Nanobody Recognition of a Bacterial Glutaredoxin

The target was a bacterial glutaredoxin, a small protein of thiol–disulfide exchange. Its binding site comprised part of a helix, the neighbouring strands and a short loop.

Target sequence: MSQALELYIMPGCPFCRKVLSYMERQGIEIPLRDITANPSDRSTLQNVGGKVQVPCLFIDGKPLYESDDIIAYLKAHA

Starting nanobody (VHH): DVQLQESGGGLVQAGGSLRLSCAASGSISSFNVVGWWRQAPGKEREFVARIFSGGDIDLADSVKGRFTISIDSAENTLALQMNRLKPEDTAVYYCFAYNSREYWGQGTQVTVSS

A model of the two together, with the target as the first chain:
Amino acid sequence: MSQALELYIMPGCPFCRKVLSYMERQGIEIPLRDITANPSDRSTLQNVGGKVQVPCLFIDGKPLYESDDIIAYLKAHA
Amino acid sequence: DVQLQESGGGLVQAGGSLRLSCAASGSISSFNVVGWWRQAPGKEREFVARIFSGGDIDLADSVKGRFTISIDSAENTLALQMNRLKPEDTAVYYCFAYNSREYWGQGTQVTVSS
Repeated sequence: MSQALELYIMPGCPFCRKVLSYMERQGIEIPLRDITANPSDRSTLQNVGGKVQVPCLFIDGKPLYESDDIIAYLKAHA
Repeated sequence: DVQLQESGGGLVQAGGSLRLSCAASGSISSFNVVGWWRQAPGKEREFVARIFSGGDIDLADSVKGRFTISIDSAENTLALQMNRLKPEDTAVYYCFAYNSREYWGQGTQVTVSS
């Protein structure tokens, strides 16, 4: 079963760049939510994720923080 | 657009129970996340309980063992059974749903008296 994935990021975040670079190398395309560009995305990260911290991968709305954990998830499920 | 409507709030004595319901204009089971938040006067809104589409349930520590969250597919409602209520549970309770967008109800008042 496919899952709905969304990646919360901000410009200048080196951990976000780590995840994005991995995605690019693997050809993985996931909708991005830029919390600096979109105040509504920041609000959602707070309300649904539980804290304003990036990168954060929503997996069917369930938050997964930490760039290394996100990469491990993508490696196992992409 | 999805609309959420809470019901079941009211005044109850400490130690009592209430059951909140949330009716959705769309299928409640189609959301990635459904749940309940609450807000006491002068405080920030805080998480209470949620169900993820995979079936996992997450409860705030302050309500574990006292509150139960469930979906009634036949009624297309989200429910919050609140037992052993305490005065600190007094708040406006909001139904919440998420599916790429946040959806919030209007809120229902729960008041727990000593």

Residues are numbered sequentially along each chain, not by an antibody convention. The target's helix presented Thr44, Asn47 and Val48, its strands Glu6, Tyr8, Phe58, Lys62 and Pro63, and its loop Asp60 and Gly61. The nanobody met this surface with its three binding loops, CDR1 to CDR3, and two framework tryptophans. All structures and changes in binding were computed, and none was measured at the bench. Each variant was made from, and compared with, the best design so far, called the incumbent.

1. The first variant put methionine in place of Phe52, a CDR2 residue whose ring lay against the target's Gly61 and Lys62. The modelled interaction got weaker, and the starting design remained the incumbent. No reliable binding geometry emerged, but a flat ring may suit this stretch of target better than a flexible chain.

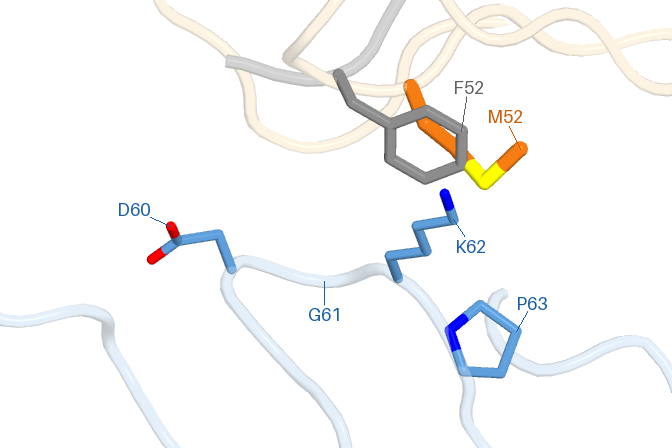
Methionine in place of Phe52 near target Gly61 and Lys62, with the old side chain gray, the new one orange and target residues blue. Only one of the repeated predictions is pictured each time, with dashes for its possible hydrogen bonds; some don't hold up in repeat predictions, and the text doesn't count them.

2. In CDR1, tyrosine was tried in place of Val33, which touched the target's Gly61. Predicted binding fell sharply, and valine stayed. The complex could not be modelled with confidence; possibly the interface, as it then stood, had no room for a long ring with a polar tip.

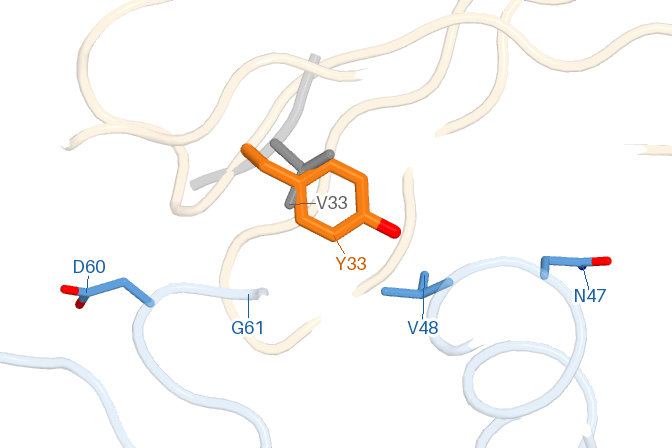
Tyrosine in place of Val33, with target Val48, Asp60 and Gly61.

3. Next came histidine in place of Asn32, a CDR1 residue resting on the target's Asp60. The modelled interaction grew stronger, and this variant became the incumbent. His32 kept the same partner. Its imidazole may have offered a broader surface while remaining polar enough to lie beside a carboxylate.

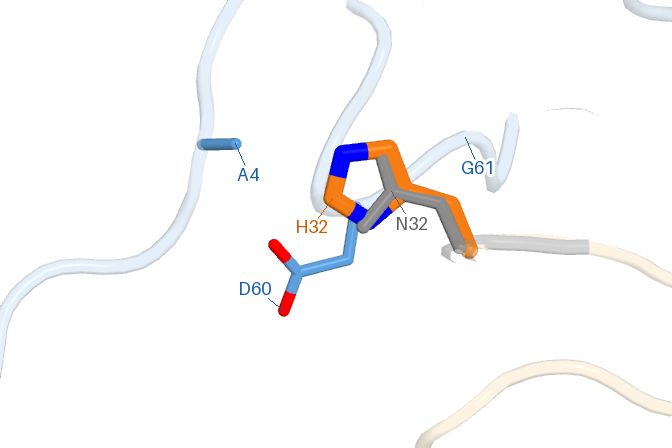
Histidine in place of Asn32, with target Ala4, Asp60 and Gly61.

4. Phenylalanine in place of Val33 altered the nanobody's contact with target Gly61. The mutation was expected to hurt binding badly and was dropped, with no dependable structure to inspect. Since phenylalanine lacks tyrosine's hydroxyl, bulk seemed the likelier difficulty among these particular neighbours.

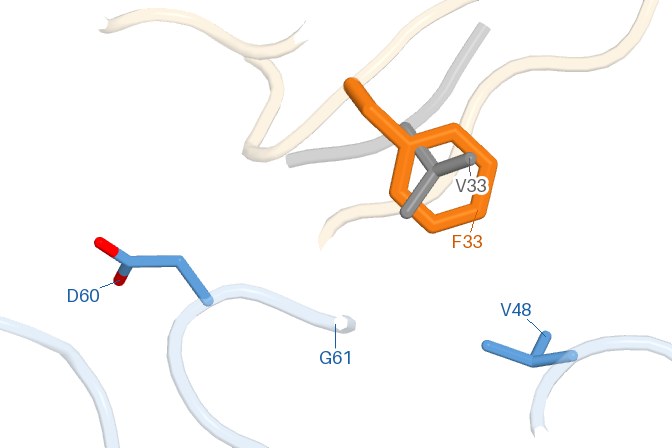
Phenylalanine in place of Val33, with target Val48, Asp60 and Gly61.

5. Methionine in place of Phe52 was tried on the His32 incumbent, where the ring touched target Gly61, Lys62 and Pro63. It was predicted to diminish binding and was not kept. Met52 found no lasting partner. Elsewhere, the nanobody's His32 reached target Gly61, and its Arg50 and Ser53 gained hydrogen bonds to the target backbone at Asn47 and Asp60, respectively, while its Glu102 stopped packing against Asn47. The gains apparently did not repay the losses.

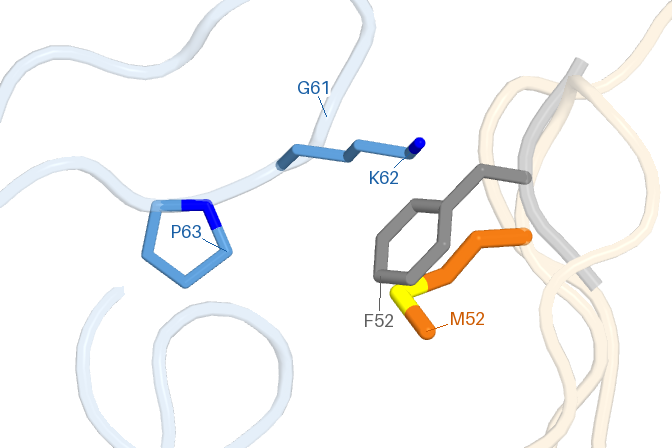
Methionine in place of Phe52, with target Gly61, Lys62 and Pro63.

6. Leucine was put in place of Arg50, the CDR2 residue that hydrogen-bonded to the backbone of target Val48. The modelled interaction became much weaker, so arginine remained. Although the variant's placement was uncertain, a leucine side chain cannot donate a hydrogen bond, and an anchor on the helix was probably lost.

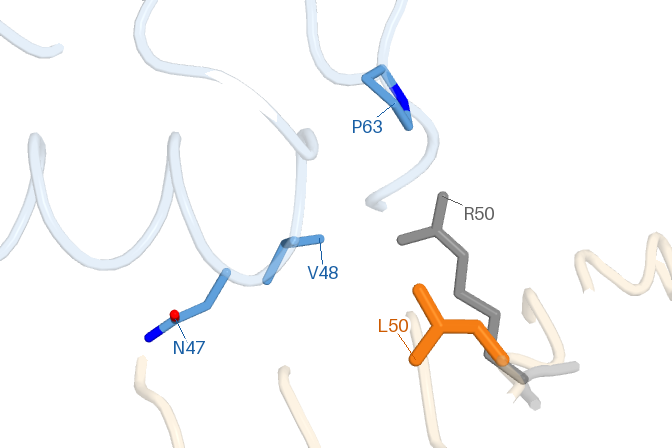
Leucine in place of Arg50, with target Asn47, Val48 and Pro63.

7. Asparagine in place of Asp56 changed a CDR2 residue that formed a salt bridge with target Lys62. Predicted binding declined, and aspartate was retained. Asn56 only grazed the lysine. Because the two side chains are nearly the same size, the missing charge was the likely cause.

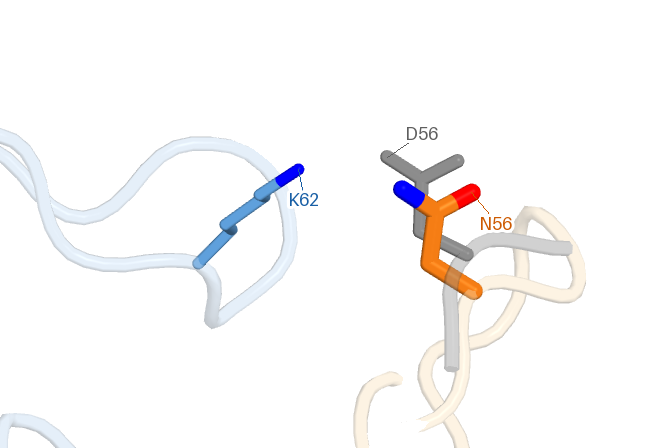
Asparagine in place of Asp56, with target Lys62.

8. Also in CDR2, glutamate was tried in place of Asp58, which had no consistent contact with the target. This mutation was expected to help and was carried forward. Glu58 just reached target Lys62. The extra methylene may have brought its negative charge nearer the lysine, though the contact was marginal.

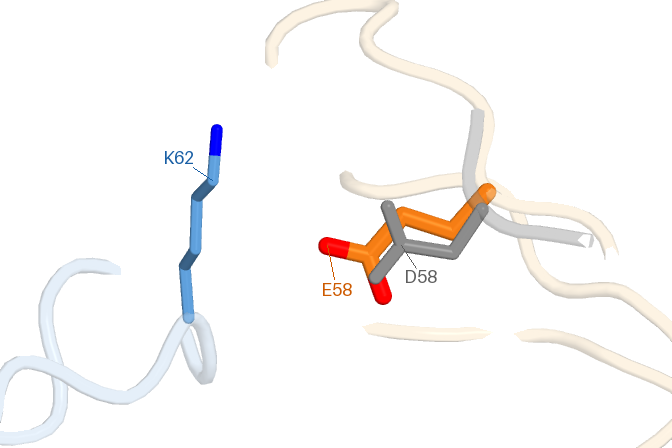
Glutamate in place of the nanobody's Asp58, with target Lys62.

9. One variant combined serine in place of His32, lysine in place of Arg50 and proline in place of Tyr98. The histidine had touched target Asp60, and the arginine the backbone of target Val48. The tyrosine, in CDR3, had hydrogen-bonded to the target's Glu6 and Tyr8 and lain against its Thr44, Val48, Phe58 and Gly61. Together the mutations greatly weakened the modelled interaction and were discarded. No credible complex resulted. Losing so well connected a ring was plausibly costly, but the three effects could not be separated.

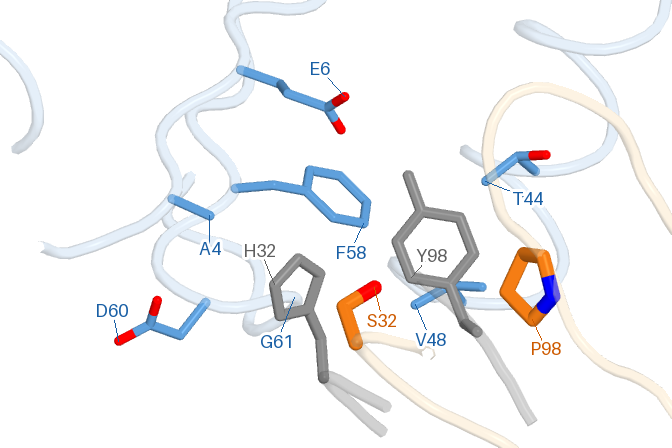
Proline in place of Tyr98 and serine in place of His32, with target Glu6, Val48, Phe58 and Asp60.

10. Four mutations came together: leucine in place of Phe31, phenylalanine in place of Val33, tyrosine in place of Phe52 and glycine in place of Ser100. Phe31 had no regular partner, Val33 touched target Gly61, Phe52 met target Gly61 and Lys62, and Ser100 brushed target Glu6 and Arg33. The set was predicted to boost binding, and all four entered the incumbent. Phe33 now spanned target Val48 and Gly61, while Tyr52 lay on Lys62 alone. Leu31 made no lasting contact, and Gly100 grazed target Glu6. Phe33 by itself had been strongly disfavored, so its companions may have made room for it, though none could be credited individually.

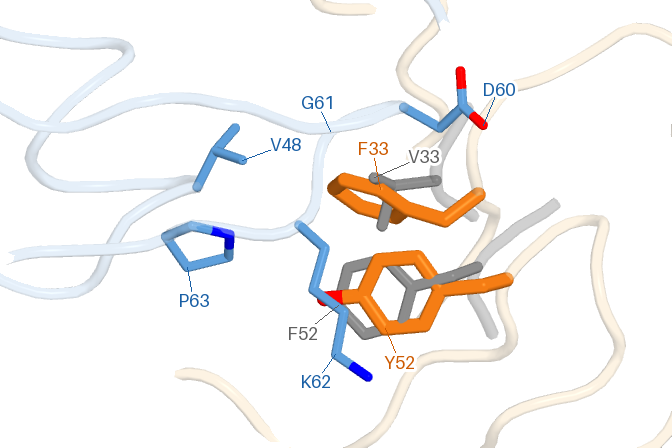
Tyrosine in place of Phe52 and phenylalanine in place of Val33, with target Val48, Gly61 and Lys62.

11. Tyrosine in place of Phe33 added a hydroxyl to the ring lying against target Val48 and Gly61. A large loss of predicted binding followed, and phenylalanine stayed. The geometry was unresolved, but the hydroxyl may have clashed or been buried without a hydrogen-bonding partner.

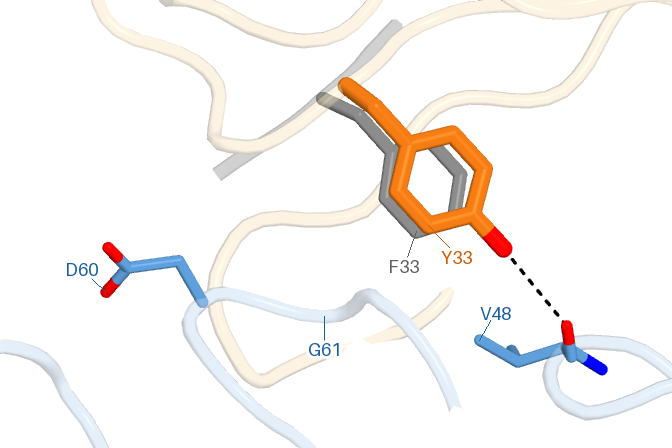
Tyrosine in place of Phe33, with target Val48, Asp60 and Gly61.

12. The next variant had leucine in place of Phe33, tyrosine in place of Arg50 and aspartate in place of Gly100. On the target, the old residues had respectively covered Val48 and Gly61, bonded to the Val48 backbone and brushed Glu6. The modelled interaction got far weaker, and the incumbent stood. With no trustworthy structure, lost packing, a lost hydrogen bond and repulsion from Glu6 all remained possible causes.

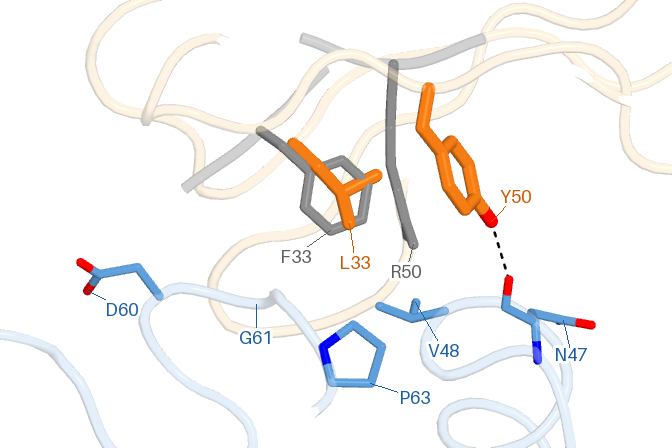
Leucine in place of Phe33 and tyrosine in place of Arg50, with target Asn47, Val48 and Gly61.

13. Aspartate was put in place of Ser29, a CDR1 residue without a stable target contact. Predicted binding was essentially unchanged, and serine was kept. Asp29 found no partner either, which suggested that the added charge lay too far from the target to matter.

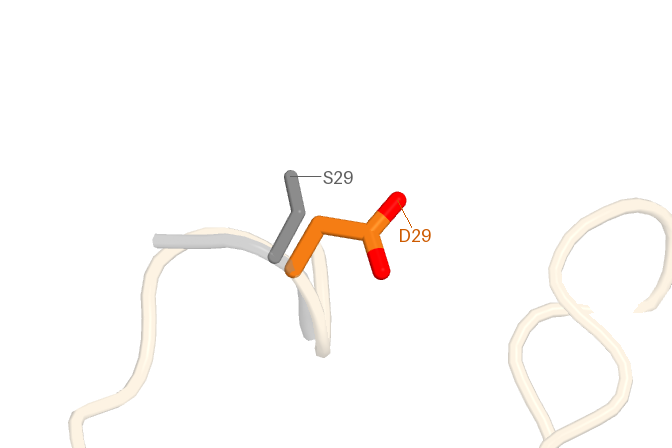
Aspartate in place of Ser29, with no target residue near enough to be drawn.

14. Serine in place of Gly54 in CDR2 was combined with arginine in place of Asn99 and isoleucine in place of Arg101 in CDR3. None of the old residues touched the target consistently. The modelled interaction strengthened, making this the incumbent. The new residues also lacked steady partners, so the contacts did not explain the gain; an effect on loop shape was one possibility.

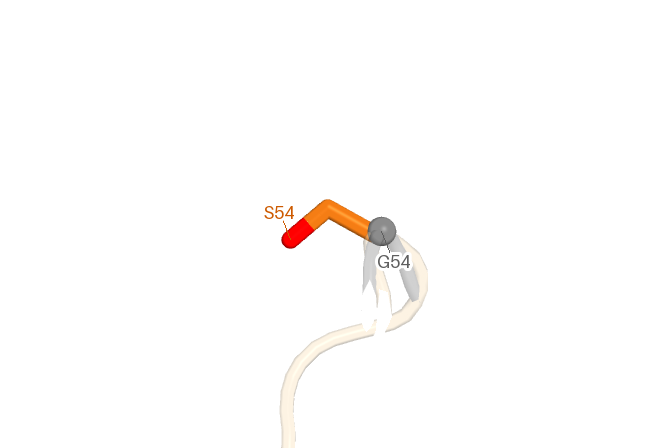
Serine in place of Gly54, with no target residue close enough to show.

15. This variant carried lysine in place of Glu58, serine in place of Phe96, aspartate in place of Gly100 and leucine in place of Glu102. Glu58 and Gly100 had skimmed target Lys62 and Glu6, respectively. In CDR3, Phe96 had rested on target Val48, and Glu102 had both packed against and hydrogen-bonded to target Thr44 and Asn47. The combination was expected to hurt severely and was rejected. It gave no reliable complex. Like charges near Lys62 and Glu6, or a loosened hold on the helix, could each have contributed.

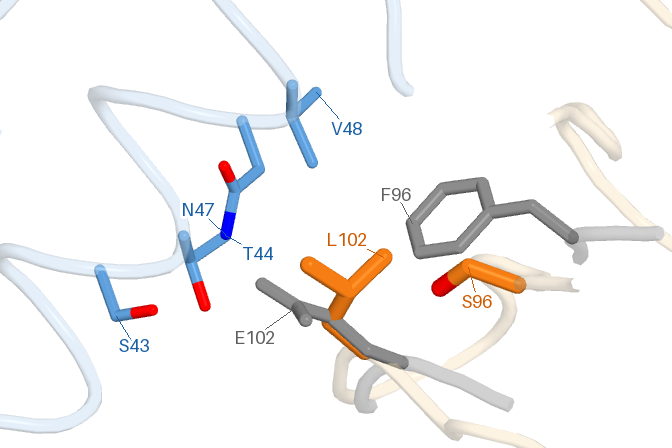
Leucine in place of Glu102 and serine in place of Phe96, with target Thr44, Asn47 and Val48.

16. Tyrosine in place of Phe33 was joined by leucine in place of Tyr52 and tyrosine in place of Glu102. The old residues' target partners were Val48 and Gly61 for the first, Lys62 for the second, and Thr44 and Asn47 for the third. Computed binding dropped steeply, and none of the mutations was adopted. The variant could not be placed with confidence. Tyr33 alone had already caused a large predicted loss, so little could be inferred about the other two.

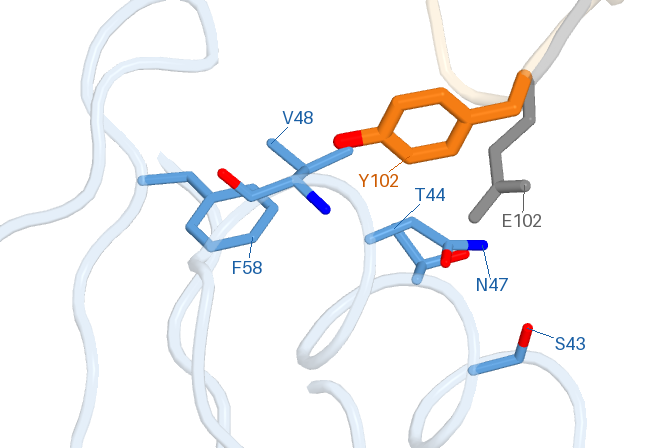
Tyrosine in place of Glu102, with the variant laid onto the earlier design's pose beside target Thr44, Asn47 and Val48.

17. Tryptophan was tried in place of Phe96, the CDR3 ring against target Val48. The mutation was predicted to boost binding and joined the incumbent. Trp96 touched both Asn47 and Val48 of the target. In the nanobody's framework, Trp37 gained contact with Asn47 as Trp104 lost it, and its CDR3 Glu102 now reached Val48. The larger indole probably covered the helix more fully.

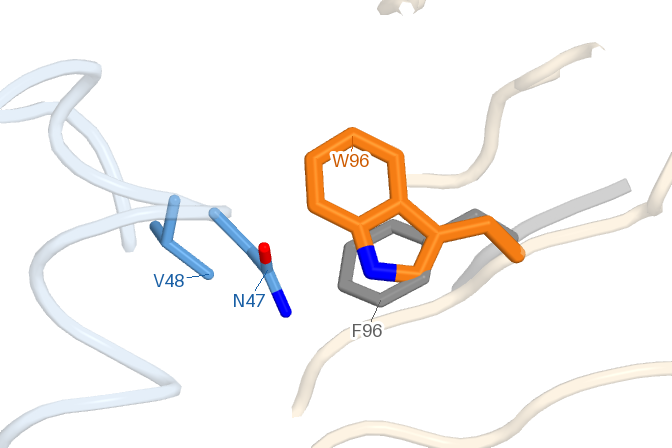
Tryptophan in place of Phe96, with target Asn47 and Val48.

18. Histidine was put in place of Tyr98, which hydrogen-bonded to target Glu6 and packed against that residue and target Thr44, Val48, Phe58 and Gly61. The modelled interaction weakened, and tyrosine stayed. His98 kept only the contacts with Val48 and Phe58, presumably because the shorter side chain could not span the site.

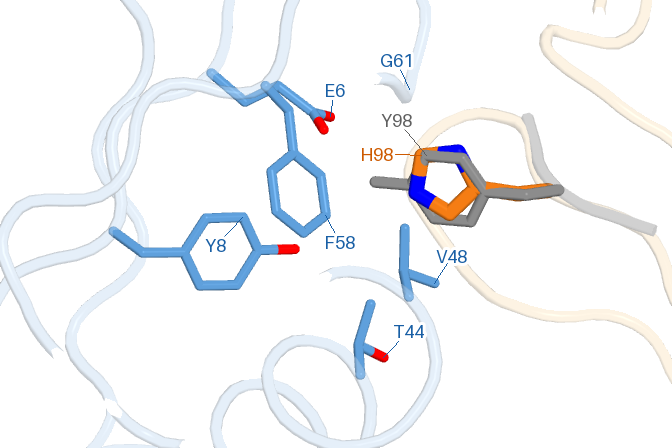
Histidine in place of Tyr98, with target Glu6, Thr44, Val48, Phe58 and Gly61.

The best design overall was variant 17, with a confidently modelled interface and far stronger predicted binding than the starting nanobody. It carried forward Leu31, His32, Phe33, Tyr52, Ser54, Glu58, Trp96, Arg99, Gly100 and Ile101.

Final sequence: DVQLQESGGGLVQAGGSLRLSCAASGSISSLHFVGWWRQAPGKEREFVARIYSSGDIELADSVKGRFTISIDSAENTLALQMNRLKPEDTAVYYCWAYRGIEYWGQGTQVTVSS

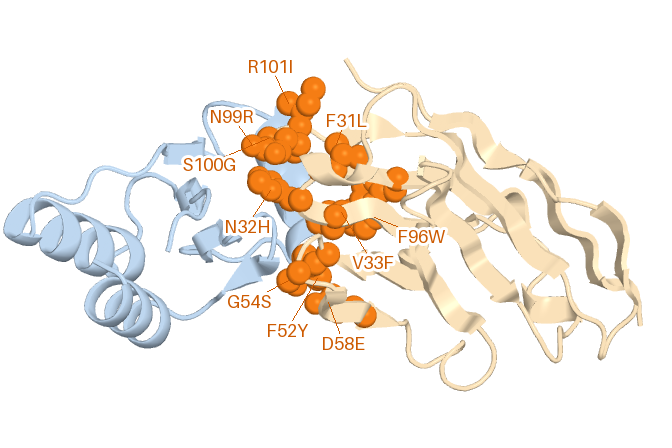
The final complex, with the target pale blue, the nanobody pale orange and side chains that differ from the start as orange spheres.

Against this glutaredoxin, the predictions favored aromatic rings gathered around target Val48 and flanked by polar anchors. The nanobody's Trp96 covered the helix, and its Tyr98 reached from there to target Glu6. Phenylalanine at nanobody position 33 linked helix and loop, but was favored only alongside other mutations. The binder's Arg50 and Glu102 supplied hydrogen bonds to the helix, although Glu102 was never changed alone. Along the target's Asp60 to Lys62, the preferred binder residues were histidine at 32, an aromatic ring at 52, a negative charge at 56 and glutamate at 58.

The predictions disfavored tyrosine at binder position 33 in every setting tried, as well as leucine at 50, methionine at 52, a neutral amide at 56 and a smaller ring at 98. On the whole, they favored a binder that kept its hydrogen bonds and its salt bridge to target Lys62, and took on larger rings only where the neighbouring residues allowed.